The target is a probable Fe(2+)-trafficking protein from bacteria. Its binding site combines a helical surface with neighbouring loops, and the binder is an antibody Fv. The structures and binding effects described here all come from computation, not experiment.

Target sequence: MARMVHCVKLGREAEGLEKPPLKGEVGKRIFENVSKDAWRMWLEHSKMLINEYRLDLISEAGQRIWMTELDKYFFSGGTEAAQPPPDYVAPKDKQE

Starting antibody: VH: QVQLVQSGAEVKKTGSSVKVSCKASGYTSTDYYMHWVRQAPGQALEWMGHFDLEDGSIKYNDKFKGRVTLTVDRSMSTAYMELSSLRSEDTAMYYCKTEGFFSNYWGQGTMVTVSS VL: DIVMTQSPDSLAVSLGERATINCKSSQSLFSSDQGLNFLTWYQQKPGQPPKLLIYWAEKRASGVPDRFSGSGSGTDFTLTISSLQAEDVAVYYCQNSLTGRLTFGQGTKVEIK

Here is the predicted structure of the unmutated complex.
Amino acid sequence: MARMVHCVKLGREAEGLEKPPLKGEVGKRIFENVSKDAWRMWLEHSKMLINEYRLDLISEAGQRIWMTELDKYFFSGGTEAAQPPPDYVAPKDKQE
Amino acid sequence: QVQLVQSGAEVKKTGSSVKVSCKASGYTSTDYYMHWVRQAPGQALEWMGHFDLEDGSIKYNDKFKGRVTLTVDRSMSTAYMELSSLRSEDTAMYYCKTEGFFSNYWGQGTMVTVSS
Amino acid sequence: DIVMTQSPDSLAVSLGERATINCKSSQSLFSSDQGLNFLTWYQQKPGQPPKLLIYWAEKRASGVPDRFSGSGSGTDFTLTISSLQAEDVAVYYCQNSLTGRLTFGQGTKVEIK
């Protein structure tokens, strides 16, 4: 029997994730408040952010941006377009 | 940025123990696993176990039958792997590595040579 | 445990030609919760730790040249080097990243023909 949550993104009851998708408090918050469908919508949305800002998700700066945009997407009502912090520098891609 | 620095090479006799350290520096969070992976000369990578930095739980590869002990000193940002009852087939390069949704960093490796 | 099997075990390719390495897992690495395939590719040169090339089956890590690409889904994955360079001579490994018990392919040695 599927676990149900009141999904903050969809505004209705929907099937929840089977386990937190991330560790820590943010993962618990997603687990409790975000449906499986909404999480997958976020992951698709986040691909656009990664490409536009050339985020390196292994880096601290890239992770910070990704996590900030995740919070906006689900919890802040987000009224502004996503933007990299002023001090973010995209990784160089010319090394072999 | 994030760097995992391991202790130096060890030469050990059969039957003894070795303890390898792995110090994390730079950005480090507690929302990842610290894994230990070894590689015998000319062989594939072999998982030994992990320490979950978030909840402190530990899992081991049963192949080692309790010979491996994983610990973490959070105040020093250092993970340890101890392998006891050493045999010649334990001669290998030992790596620490992080694993997480955003984390995948390897230490430089620690060569452990076991001889009679 | 999820068994990871690579093919071929070794591969000789002329400079500038395409190299293709396959990896099969004994269980699906696709997470329905996250819509991602948790398969990782590494390059390892003698005396060095493995170097991350590809994560989530297809995402190129920072600093990895565009000639490296990953594809596949579920249980079948491919690493492609579109135009082999001399510095690409190495052993390549796939890794299960879905479970907390890491398992690795046996490795594929790539050489210049």

Antibody residues are marked HC (heavy chain) or LC (light chain), and unmarked residues belong to the target. Numbering is sequential along each chain. Each mutant is built on and compared with the baseline, the best design so far.

## HC D31L + F102Y

Problem: HC Asp31 rests against Lys23. HC Phe102 contacts Leu57, Gln63 and Trp66, and its backbone hydrogen-bonds to Gln63. Does HC D31L + F102Y give the target a stronger partner?

Solution: No, a weaker one is predicted, with no reliable placement on the target. Losing a negative charge near Lys23 or adding a hydroxyl beside Trp66 could be responsible.

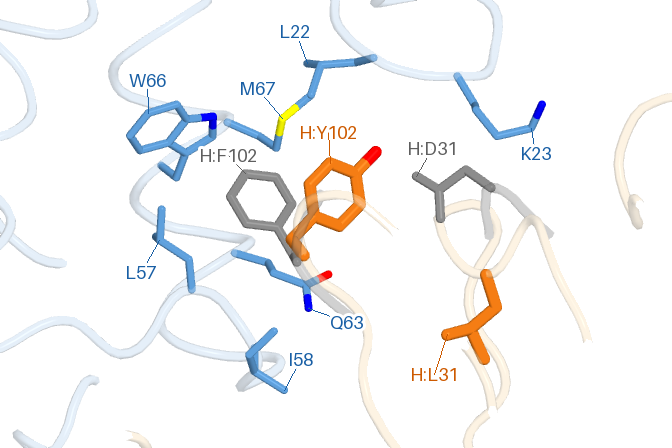
HC D31L + F102Y near Lys23, Gln63 and Trp66, with old side chains gray, new ones orange and target residues blue. Each close-up shows one of several predicted models, with close polar atoms joined by dashes; a bond that most other predictions lack is treated as absent in the text.

## HC D31A + LC Y55M

Problem: HC Asp31 lies against Lys23, while the framework residue LC Tyr55 grazes Leu57 and Ile58. Is HC D31A + LC Y55M a tighter or looser binder?

Solution: Looser, by prediction, and its position is uncertain. Both mutants lacking HC Asp31 fare worse, suggesting that the acid helps, though each carries another substitution.

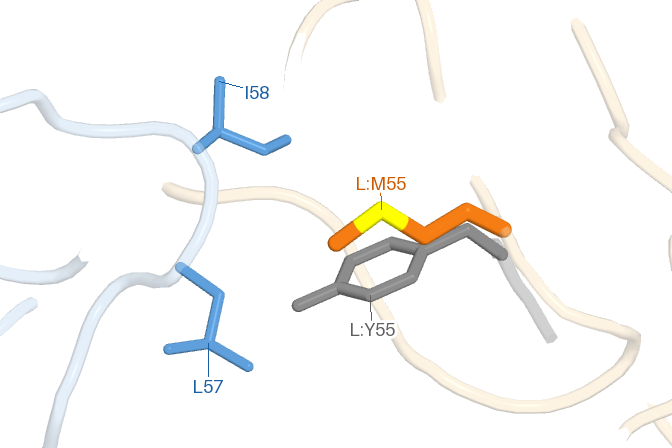
LC Y55M beside Leu57 and Ile58.

## LC Q34D

Problem: LC Gln34, in CDR-L1, leans on Trp39. Does LC Q34D retain less affinity than the baseline?

Solution: No, it is predicted to hold far more, and becomes the baseline. LC Asp34 hydrogen-bonds to Trp39 and touches Leu43. New hydrogen bonds also link LC Ser32 to Lys36 and LC Asp33 to the Lys19 backbone, while LC Trp56 meets Lys47. The short carboxylate probably accepts a bond from the indole NH and helps seat the whole loop.

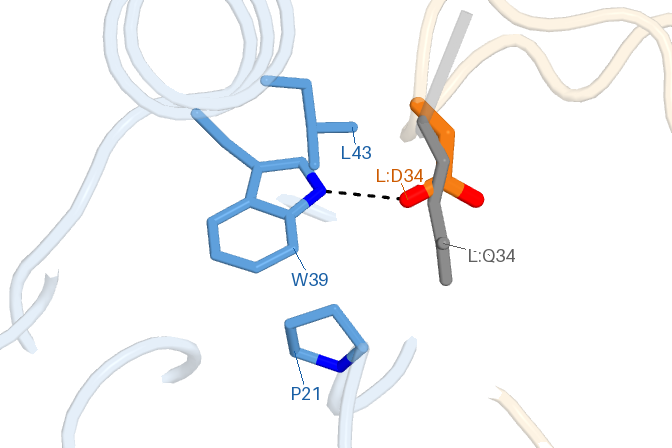
LC Q34D with Pro21, Trp39 and Leu43.

## HC E54D + F102L

Problem: HC Glu54 forms a salt bridge with Lys23 and a hydrogen bond to the Gly24 backbone. HC Phe102 touches Leu57, Gln63, Trp66 and Met67, and bonds to Gln63 through its backbone. Is HC E54D + F102L an improvement or a regression?

Solution: A predicted improvement, and both substitutions carry forward. HC Asp54 still touches Lys23 but loses the polar links, and HC Leu102 keeps only its packing against Gln63 and Trp66. However, HC Phe101 now reaches Trp39, and HC Tyr105 hydrogen-bonds to Gln63. The smaller leucine may let CDR-H3 settle better, although neither substitution is tested alone.

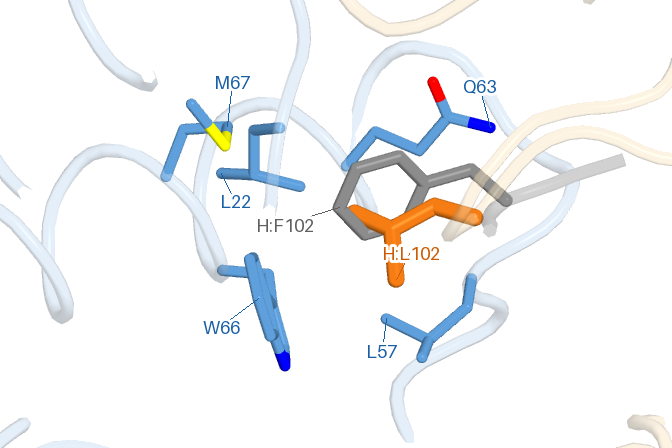
HC F102L among Leu57, Gln63, Trp66 and Met67.

## HC F101I + L102I

Problem: HC Phe101 nestles among Leu22, Trp39, Leu43 and Trp66, and HC Leu102 meets Gln63 and Trp66. True or false: with HC F101I + L102I, the antibody no longer binds as well.

Solution: True, predicted binding is far weaker. HC Ile101 keeps only Leu43, and LC Ser32 loses its bond to Lys36. HC Ile102 adds Leu57 and a backbone bond to Gln63, so the likelier cause is the missing ring at HC 101, which isoleucine seems too short to replace.

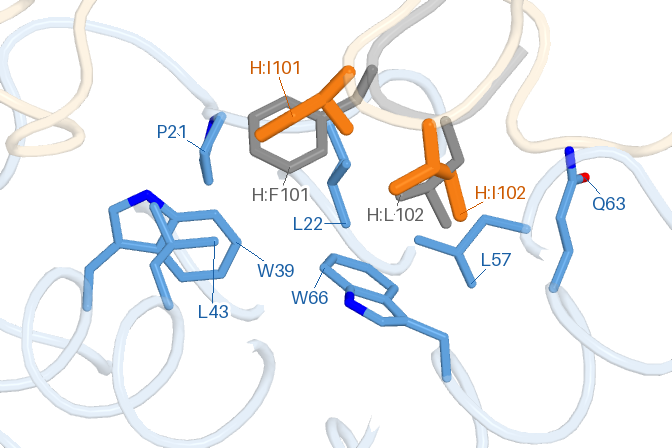
HC F101I + L102I near Leu22, Trp39, Leu43 and Trp66.

## LC D34F + L36Y

Problem: LC Asp34 hydrogen-bonds to Trp39, and both it and LC Leu36 touch Leu43. Would LC D34F + L36Y make a stronger partner?

Solution: No, a much weaker one is expected, and no trustworthy binding mode emerges. Phenylalanine cannot accept the same hydrogen bond, and the new rings may crowd Leu43.

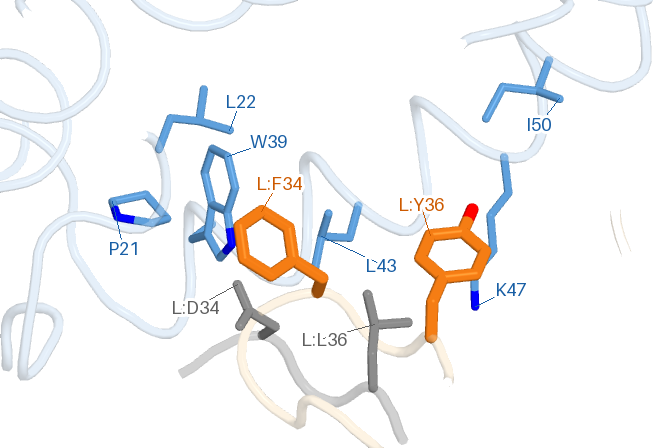
LC D34F + L36Y beside Trp39 and Leu43.

## LC S32E + D34A

Problem: LC Ser32 hydrogen-bonds to Lys36 and, through its backbone, to Arg40. LC Asp34 engages Trp39 and Leu43. Does LC S32E + D34A bind more tightly or more loosely?

Solution: Far more loosely in the prediction, which cannot place it with confidence. Glutamate might seem suited to these basic neighbours, but it may be too long here, and alanine gives up the bond to Trp39.

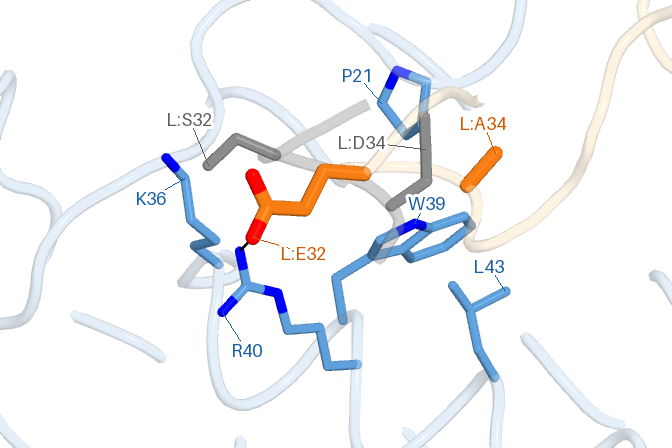
LC S32E + D34A near Lys36, Trp39 and Arg40.

## HC Y32D + LC G35Q

Problem: HC Tyr32 lies against Lys23, and LC Gly35 just brushes Arg40. Does HC Y32D + LC G35Q retain less affinity?

Solution: Yes, far less is predicted. LC Gln35 rests on Arg40, but HC Asp32 hardly reaches Lys23. HC Phe101 loses Trp39 and Leu43, and LC Ser32 loses its bond to Lys36. Removing the ring or the flexible glycine may shift the binding loops.

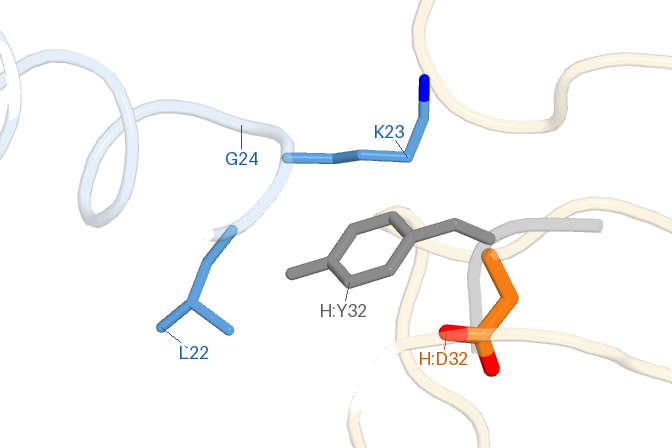
HC Y32D beside Leu22, Lys23 and Gly24.

## HC L102Y + LC D34N

Problem: HC Leu102 contacts Gln63 and Trp66, while LC Asp34 contacts Trp39 and Leu43. Is HC L102Y + LC D34N a step forward or back?

Solution: A large step back, as modelled. LC Asn34 preserves the local contacts and HC Tyr102 adds Leu57. Yet HC Phe101 loses Trp39, HC Tyr105 its bond to Gln63, and LC Trp56 its contact with Lys47. These all arrived with earlier improvements, so the bulkier ring, the lost charge or both may undo that fit.

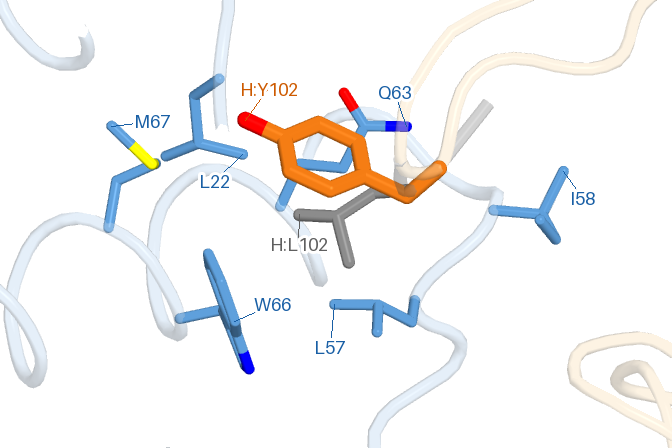
HC L102Y among Leu57, Gln63 and Trp66.

## LC E58D

Problem: LC Glu58, in CDR-L2, forms a salt bridge with Lys47. True or false: LC E58D binds less well than the baseline.

Solution: True, by prediction. LC Asp58 makes no lasting contact with the target. The charge is unchanged, but a side chain one carbon shorter apparently cannot reach the lysine.

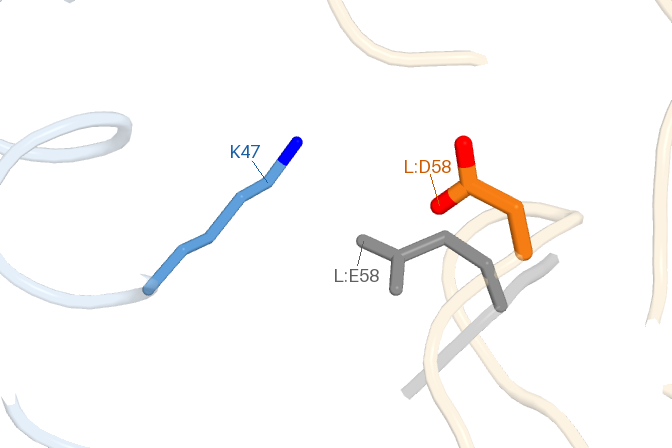
LC E58D and Lys47.

## HC N104T + LC K59M

Problem: HC Asn104 skims Ile58. LC Lys59 touches Ile50 and hydrogen-bonds to Asn51. Does HC N104T + LC K59M offer the target a stronger partner?

Solution: Yes, a far stronger one is predicted, and it becomes the baseline. LC Met59 gives up the Asn51 bond and lies against Lys47 and Ile50. HC Thr104 has no persistent contact, but neighbouring HC Ser103 gains a hydrogen bond to Gln63. Methionine plausibly suits Ile50 and removes a like charge near Lys47, while threonine may adjust CDR-H3. Their contributions cannot be separated.

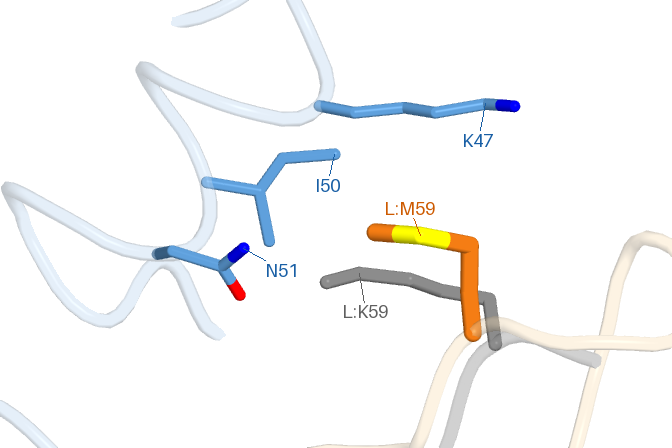
LC K59M with Lys47, Ile50 and Asn51.

## HC S29T + T30H

Problem: HC Ser29 has no consistent target contact, and HC Thr30 only grazes Gln63. Is HC S29T + T30H tighter or looser?

Solution: Neither; predicted affinity roughly matches the baseline, which stays. HC Thr29 remains unengaged and HC His30 meets Met67, a contact that seems too peripheral to matter.

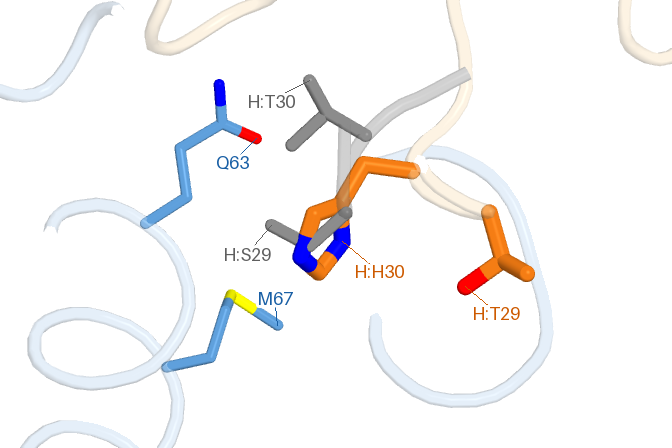
HC S29T + T30H near Gln63 and Met67.

## LC D33G + Y55T

Problem: LC Asp33 touches Leu17 and Glu18 and hydrogen-bonds to the backbone of Glu18 and Lys19. LC Tyr55 rests on Leu57. Does LC D33G + Y55T keep less affinity?

Solution: Yes, much less is expected, and its placement is unreliable. Glycine has no side chain to grip the target's loop, and threonine offers Leu57 less surface. Either loss could matter.

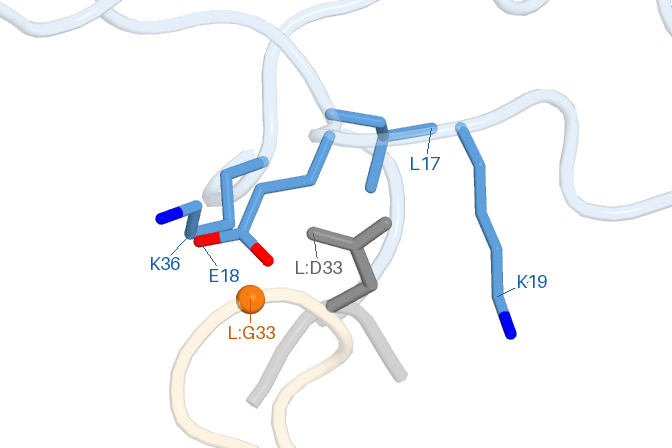
LC D33G near Leu17, Glu18 and Lys19.

## HC Y33W

Problem: HC Tyr33 makes only glancing contact with Lys23. Is HC Y33W an improvement or a regression?

Solution: Neither; it is predicted to perform about on par and is not kept. HC Trp33 has no stable contact, suggesting that the larger ring goes unused. HC Thr28 meets Gln63 and HC Tyr32 bonds to the Pro21 backbone, without evident benefit.

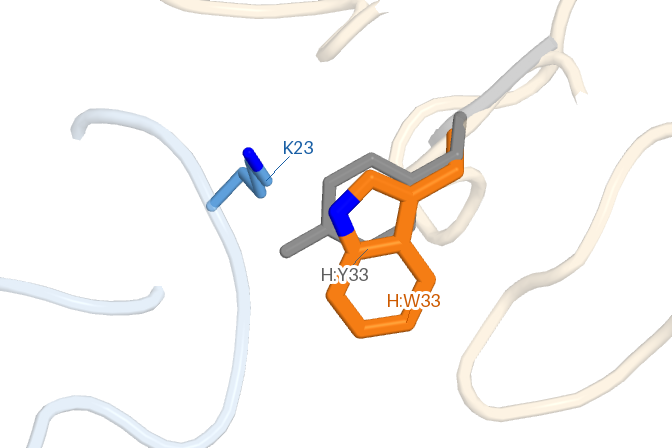
HC Y33W beside Lys23.

## LC Y55P

Problem: LC Tyr55 sits against Leu57. True or false: with LC Y55P, the antibody no longer binds as well.

Solution: True, predicted binding drops sharply, with no dependable arrangement of the complex. Proline removes the ring and may distort the backbone entering CDR-L2. Methionine and threonine here also appear in weaker mutants, so the ring itself probably matters.

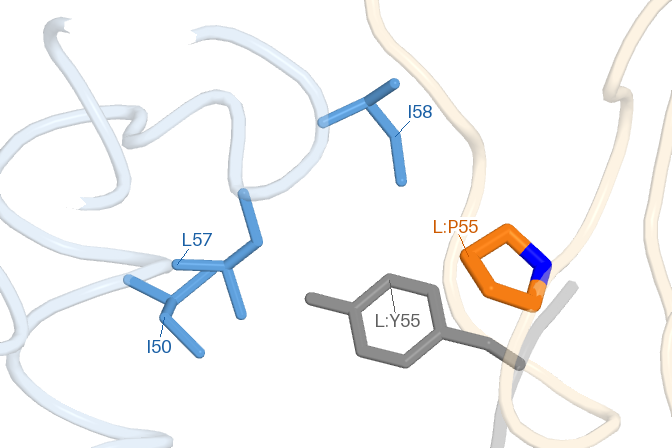
LC Y55P near Ile50, Leu57 and Ile58.

## What this target wants

The best design carries HC E54D + F102L + N104T and LC Q34D + K59M. It is predicted to bind far better than the start, with a confidently modelled interface.

Final antibody: VH: QVQLVQSGAEVKKTGSSVKVSCKASGYTSTDYYMHWVRQAPGQALEWMGHFDLDDGSIKYNDKFKGRVTLTVDRSMSTAYMELSSLRSEDTAMYYCKTEGFLSTYWGQGTMVTVSS VL: DIVMTQSPDSLAVSLGERATINCKSSQSLFSSDDGLNFLTWYQQKPGQPPKLLIYWAEMRASGVPDRFSGSGSGTDFTLTISSLQAEDVAVYYCQNSLTGRLTFGQGTKVEIK

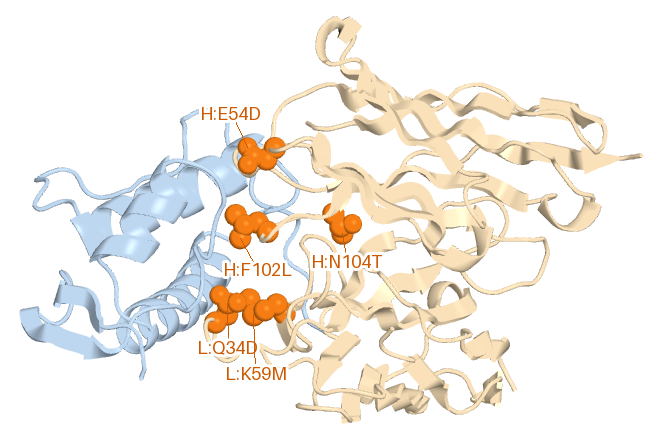
The final complex, with the target pale blue, the antibody pale orange and substituted side chains as orange spheres.

In CDR-H3, the predictions favor an aromatic HC Phe101 against Leu22, Leu43 and Trp66, with a medium-sized hydrophobe, HC Leu102, beside it. HC Ser103 and HC Tyr105 supply hydrogen bonds to Gln63. Nearby, acidic HC Asp52 and HC Asp54 meet Lys23.

In CDR-L1, they favor short polar side chains: LC Ser32 for Lys36, LC Asp33 for the Glu18 and Lys19 backbone, and especially LC Asp34 for Trp39. Around CDR-L2, they favor the LC Tyr55 ring on Leu57, the reach of LC Glu58 to Lys47, and nonpolar LC Met59 on Ile50.

The clearest things to avoid are shortening LC Glu58 and putting proline at LC 55. Paired substitutions also caution against removing the ring at HC 101, placing tyrosine at HC 102, or disturbing LC 32 to 36 in the final design. Extra bulk at HC 30 or 33 brings no predicted gain.